# Reading an antibody interface on Gp6

An asparagine on a helix of the Bacillus Gp6 protein sits where loops from both chains of an antibody Fv meet, hydrogen-bonding with each chain.

Gp6 sequence: MDQTLNETLLEDVKSRLRITWNDEDAQLIKTIERGKAYLQNLCGTSFSFEEEDQVKQLLIERCRYEYNNALEDFEKNFRGELQRLIIDSALKERAKDEVIQ

Starting Fv: VH: QVQLVQSGAEVKKPGASVKVSCKGSGYTFTSSKMHWVRQAPGQRLEWIGEIVAFVGIDKYNQKFKGRVTLTVDISASTAYMELSSLRSEDTAVYYCARGPLDSGDPGLDIWGQGTLVTVSS VL: DVVMTQSPLSLPVTPGEPASISCRSSQSLDDSDVLSYLNWYLQKPGQSPQLLIYGASNRFSGVPDRFSGSGSGTDFTLKISRVEAEDVGVYYCMQIRGNRFTFGQGTKVEIK

Every structure here is computed, and every binding outcome is deduced from those models rather than measured. Numbering is sequential along each chain. Antibody residues carry VH or VL, and all others belong to Gp6.

That asparagine, Asn41, initially bonds with VH Lys33, VL Tyr37 and the backbones of VH Leu101 and VH Ser103. Beside it, CDR-H2 covers Leu42, Leu82 and Ile86. The starting Fv is the first working design, and each mutant is built from and compared with the working design of the moment.

## Around Asn41 and Leu42

What does VH S31G with VL N99D do?

Prediction: The mutant is a far poorer predicted binder. VH Ser31 only grazes Glu75, and VL Asn99 grazes Cys43 and Gly44. The mutant cannot be placed reliably, and these faint contacts do not explain why.

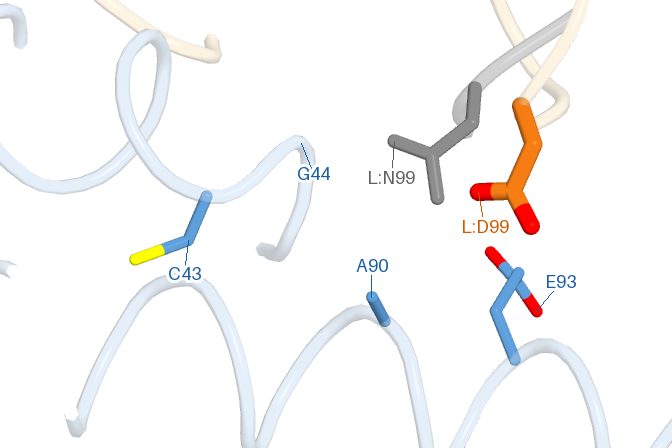
VL N99D is overlaid on the earlier pose near Cys43 and Gly44, with the old side chain gray, the new one orange and target residues blue. Here and below, any dashes link polar atoms that lie close in one sampled model; some don't hold up in repeat predictions, and the text doesn't count them.

How does VH V52Q/G104D fare?

Prediction: It underperforms badly in silico, with no dependable binding geometry. VH Val52 rests against Leu42, while VH Gly104 skims Ala37. A polar amide may suit the leucine poorly, or the aspartate may crowd the helix.

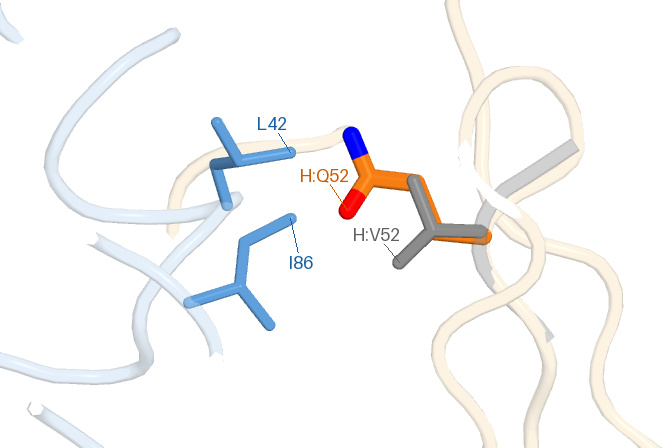
VH V52Q is overlaid on the earlier pose beside Leu42 and Ile86.

What follows from VH T30K/K33H in CDR-H1?

Prediction: Predicted affinity is much lower, and the mutant's placement is uncertain. VH Thr30 hardly meets Glu75, but VH Lys33 bonds to the Asn41 backbone and lies along Leu42. Histidine may lack the reach to do both.

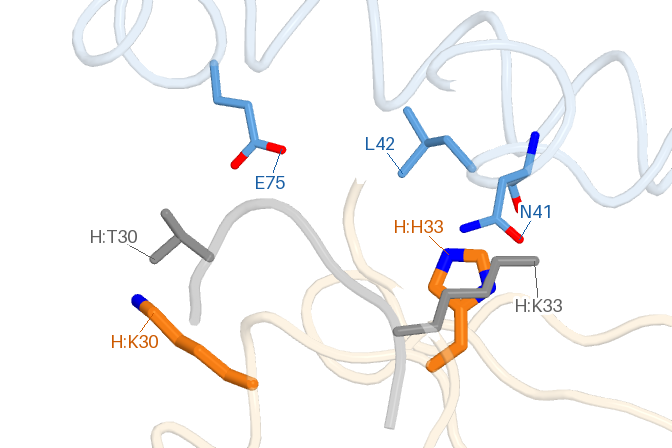
VH T30K/K33H is shown with Asn41, Leu42 and Glu75.

What happens with VH G99L and VL Y37H?

Prediction: This is a far better predicted binder and becomes the working design. Neither residue at VH position 99 holds a lasting contact, and VL His37 only brushes Asn41, where tyrosine formed a hydrogen bond. Elsewhere, VH Lys33 gains a bond to the Leu42 backbone and VL Asn99 to the Cys43 backbone. The benefit may therefore be indirect, arising from how the loops settle.

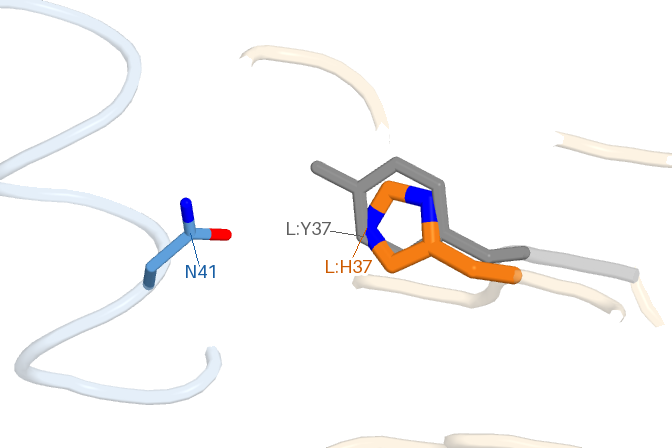
VL Y37H is shown beside Asn41.

## CDR-H3 and the surrounding loops

How does the complex respond to VH L101W/G104I?

Prediction: The pair is predicted to destabilize it greatly. VH Leu101 nestles among Tyr38, Asn41 and Leu42, with its backbone bonded to Tyr38 and Asn41. Tryptophan still meets Tyr38 and Leu42 and bonds to Glu75, but forfeits those backbone bonds. VH Ile104 now presses on Ala37, while bonds from VH Thr30 to Glu75 and VL Asn99 to Cys43 disappear. The added bulk plausibly shifts the loop.

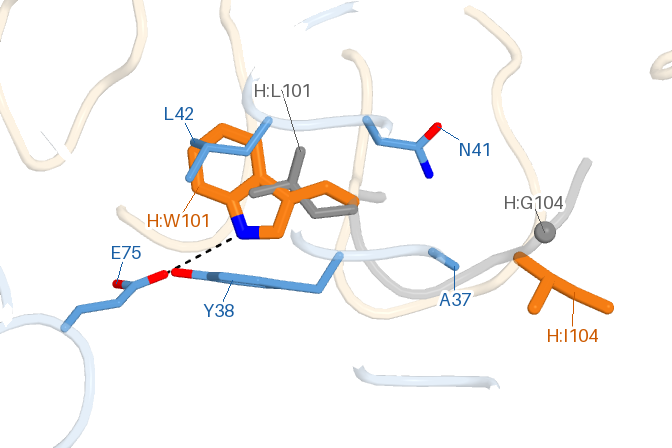
VH L101W/G104I is shown with Ala37, Tyr38, Asn41, Leu42 and Glu75.

What about VH P100I/P106L with VL V34I/G98L?

Prediction: The mutant underperforms severely in silico and finds no convincing orientation. VH Pro106 leans on Asn41, whereas the other replaced residues touch Gp6 only lightly. Removing the prolines may loosen CDR-H3, though the VL mutations could also be responsible.

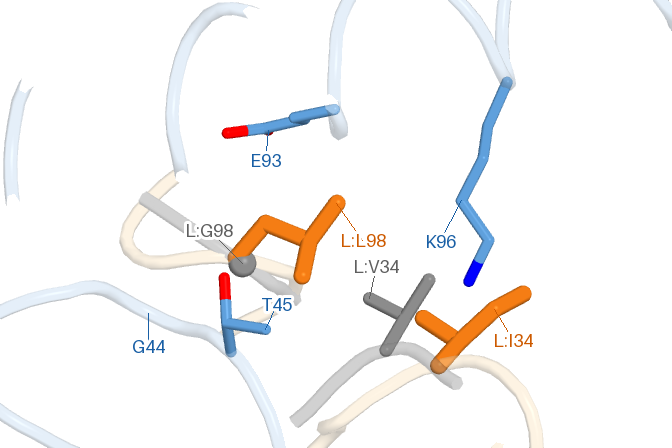
VL V34I/G98L is overlaid on the earlier pose near Gly44, Thr45, Glu93 and Lys96.

Where does VH V55L/D102E/G107A with VL G98R lead?

Prediction: Predicted affinity is higher, and all four mutations enter the working design. VH Glu102 keeps aspartate's contact with Arg34 and, being longer, forms a salt bridge with Arg62, despite nearby Glu66. VL Arg98 pairs with Glu93 and Asp97, where glycine offered almost nothing. VH Leu55 adds Leu82 packing and a backbone bond to Arg79, while VH Ala107 makes no stable contact. Charge matching and fuller packing may both contribute.

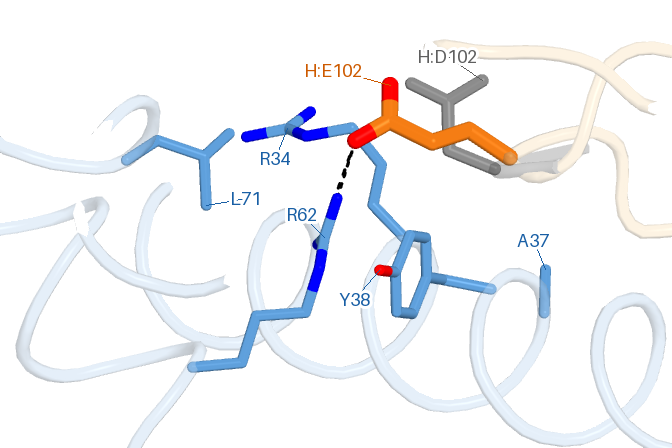
VH D102E is shown with Arg34, Tyr38 and Arg62.

What is the effect of VH E102K/S103Y?

Prediction: The result is a poorer predicted binder. VH Lys102 loses the Arg62 salt bridge and only skims the helix, as might be expected of a positive charge near arginines. VH Tyr103 keeps serine's bond to Asn41, which runs through the antibody backbone.

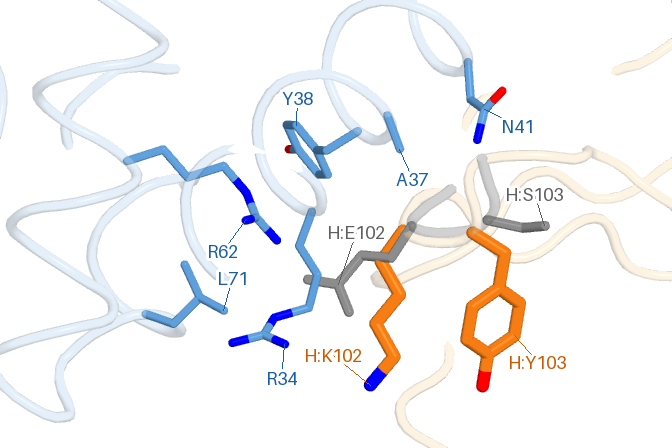
VH E102K/S103Y is shown with Arg34, Asn41 and Arg62.

## Across the helical face

How does VH T30I/I57T/E102Q with VL L35T compare?

Prediction: Its predicted affinity is far lower. VH Gln102 reduces the Arg62 salt bridge to a hydrogen bond. VH Thr57 keeps Ile86 but releases Gln83, VL Thr35 leaves Gly44 and Thr45, and VH Ile30 loses a faint touch on Glu75. These scattered losses probably add up.

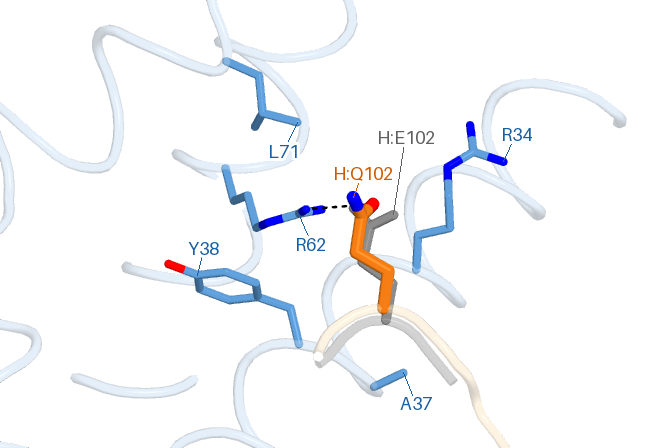
VH E102Q is shown with Arg34, Tyr38 and Arg62.

What comes of VH K33Q/I57W?

Prediction: These mutations are predicted to destabilize the complex. VH Gln33 gives up lysine's bonds to the Asn41 and Leu42 backbones, and VH Trp57 trades Gln83 for Ile87 while keeping Ile86. New VL hydrogen bonds to Thr45 and Asn41 apparently do not compensate.

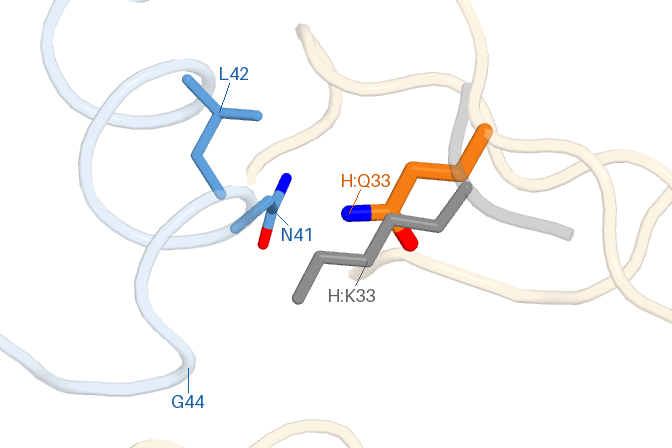
VH K33Q is shown beside Asn41, Leu42 and Gly44.

How does VH E102W/S103M perform?

Prediction: It underperforms in silico. VH Trp102 loses Arg34 and Arg62 and, for all its size, merely brushes Ala37 and Asn41. VH Met103 preserves the backbone bond to Asn41. The missing salt bridge is a likely cause, although CDR-H2 also loses Tyr38 packing and a bond to Arg79.

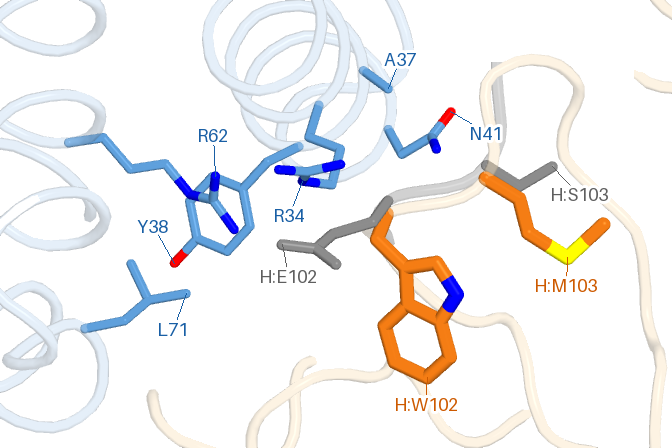
VH E102W/S103M is shown with Arg34, Ala37, Asn41 and Arg62.

What does VH K33T/L101Q do?

Prediction: The mutant is a much poorer predicted binder. VH Thr33 no longer holds Asn41 or Leu42. VH Gln101 retains the backbone bonds but loses leucine's packing, and VH Phe54 comes away from Tyr38, Leu42 and Leu82. Backbone bonds alone seem insufficient on this nonpolar patch.

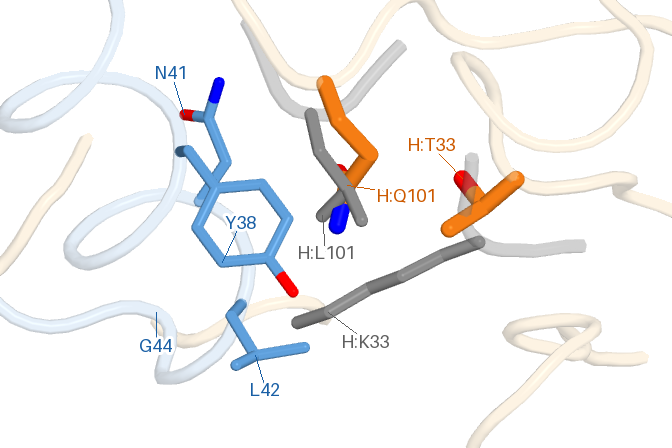
VH K33T/L101Q is shown with Tyr38, Asn41 and Leu42.

## The flanks of the site

What results from VH F54S/I57V with VL L35M/R98K?

Prediction: Predicted affinity is essentially unchanged, and the working design stays. VH Ser54 exchanges aromatic packing for a hydrogen bond to Glu75, and VH Val57 keeps Gln83 and Ile86. VL Met35 adds Gln40 and Asn41, while VL Lys98 loses the salt bridges and sits near positive Lys96. With VH Leu55 now reaching Leu42, gains and losses may cancel.

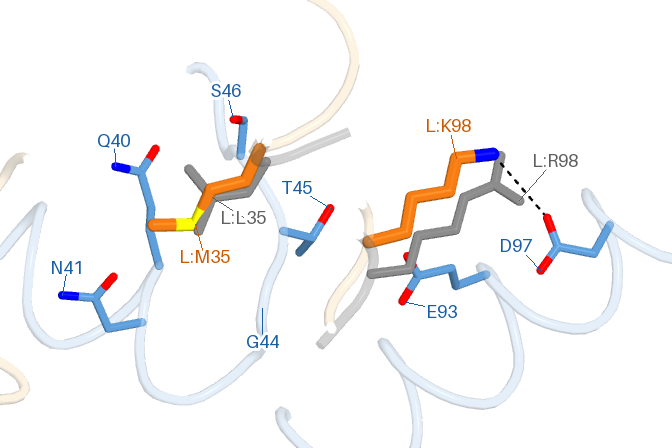
VL L35M/R98K is shown with Gln40, Asn41, Glu93 and Asp97.

How does VH S31L/P100D fare?

Prediction: It outperforms the working design in silico and replaces it. VH Leu31 settles against Tyr38 and Leu71, where serine had no lasting contact, and VH Thr30 regains its Glu75 bond, though some packing elsewhere is lost. VH Asp100, like proline, only grazes Asn41. The new nonpolar contact is a plausible cause, but the mutations are not tested separately.

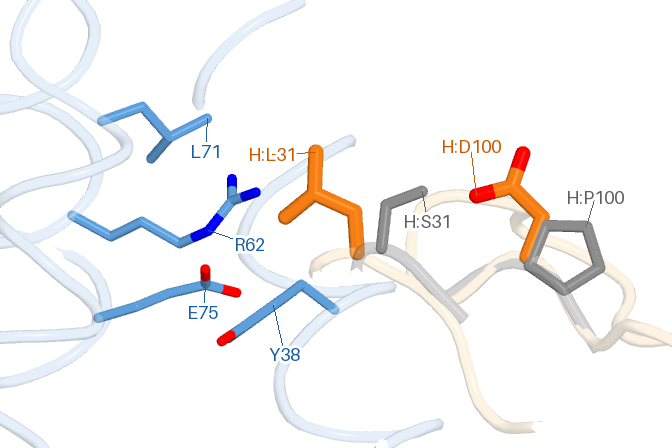
VH S31L/P100D is shown with Tyr38, Arg62, Leu71 and Glu75.

What follows from VL L35F/N99F?

Prediction: The mutant is a comparable predicted binder and is not carried forward. VL Phe35 covers Gln40, Gly44 and Thr45, just as leucine does. VL Phe99 replaces faint contacts with packing on Cys43, Gly44, Ser89, Ala90 and Glu93. The contacts do not explain why this brings no gain.

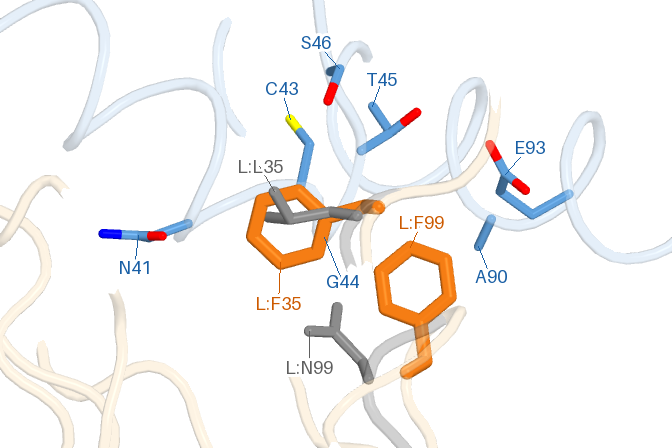
VL L35F/N99F is shown with Cys43, Gly44, Thr45, Ala90 and Glu93.

What happens with VH L55I/K59D/E102V and VL R100K?

Prediction: The combination is predicted to destabilize the complex severely. VH Val102 lies against Arg34 and Tyr38 but cannot pair with Arg62, and VH Ile55 loses Leu82. VH position 59 remains without a stable contact, and VL Lys100 just reaches Asp97. The lost salt bridge and packing are the likeliest causes.

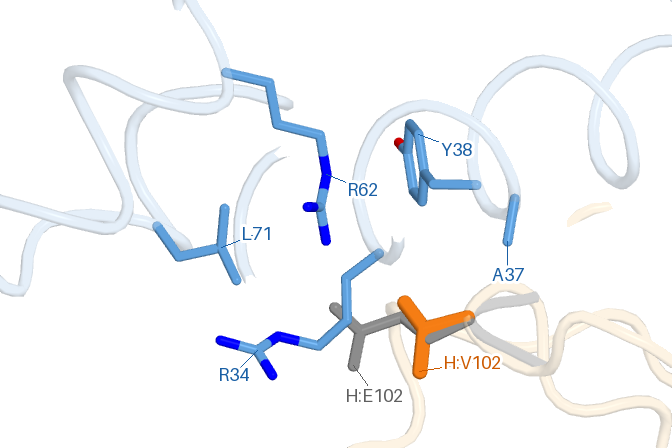
VH E102V is shown with Arg34, Tyr38 and Arg62.

## The whole interface

The best design carries VH S31L/V55L/G99L/P100D/D102E/G107A and VL Y37H/G98R. It is a far better predicted binder than the starting Fv, with a confidently modelled interface.

Its sequence: VH: QVQLVQSGAEVKKPGASVKVSCKGSGYTFTLSKMHWVRQAPGQRLEWIGEIVAFLGIDKYNQKFKGRVTLTVDISASTAYMELSSLRSEDTAVYYCARLDLESGDPALDIWGQGTLVTVSS VL: DVVMTQSPLSLPVTPGEPASISCRSSQSLDDSDVLSHLNWYLQKPGQSPQLLIYGASNRFSGVPDRFSGSGSGTDFTLKISRVEAEDVGVYYCMQIRRNRFTFGQGTKVEIK

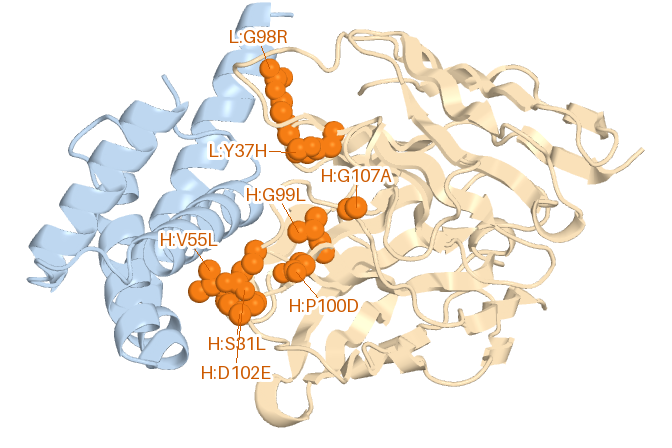
The final complex shows Gp6 in pale blue and the Fv in pale orange, with side chains that differ from the start as orange spheres.

Because mutations always come in groups, preferences at single positions remain inferences. At the centre, the predictions favor a long, positive VH Lys33 reaching the Asn41 backbone and an aliphatic VH Leu101 against Tyr38 and Leu42, with the CDR-H3 backbone bonded to the helix. Around these, they favor nonpolar side chains at VH positions 31, 52, 55 and 57 and VL position 35. They also favor an acid at VH position 102 facing Arg62 and, less firmly, VL Arg98 facing Glu93 and Asp97.

The predictions argue against shortening VH Lys33, removing the charge of VH Glu102, or placing polar or bulkier side chains at VH positions 52, 101 and 104. Extra contact area alone does not reliably raise predicted affinity.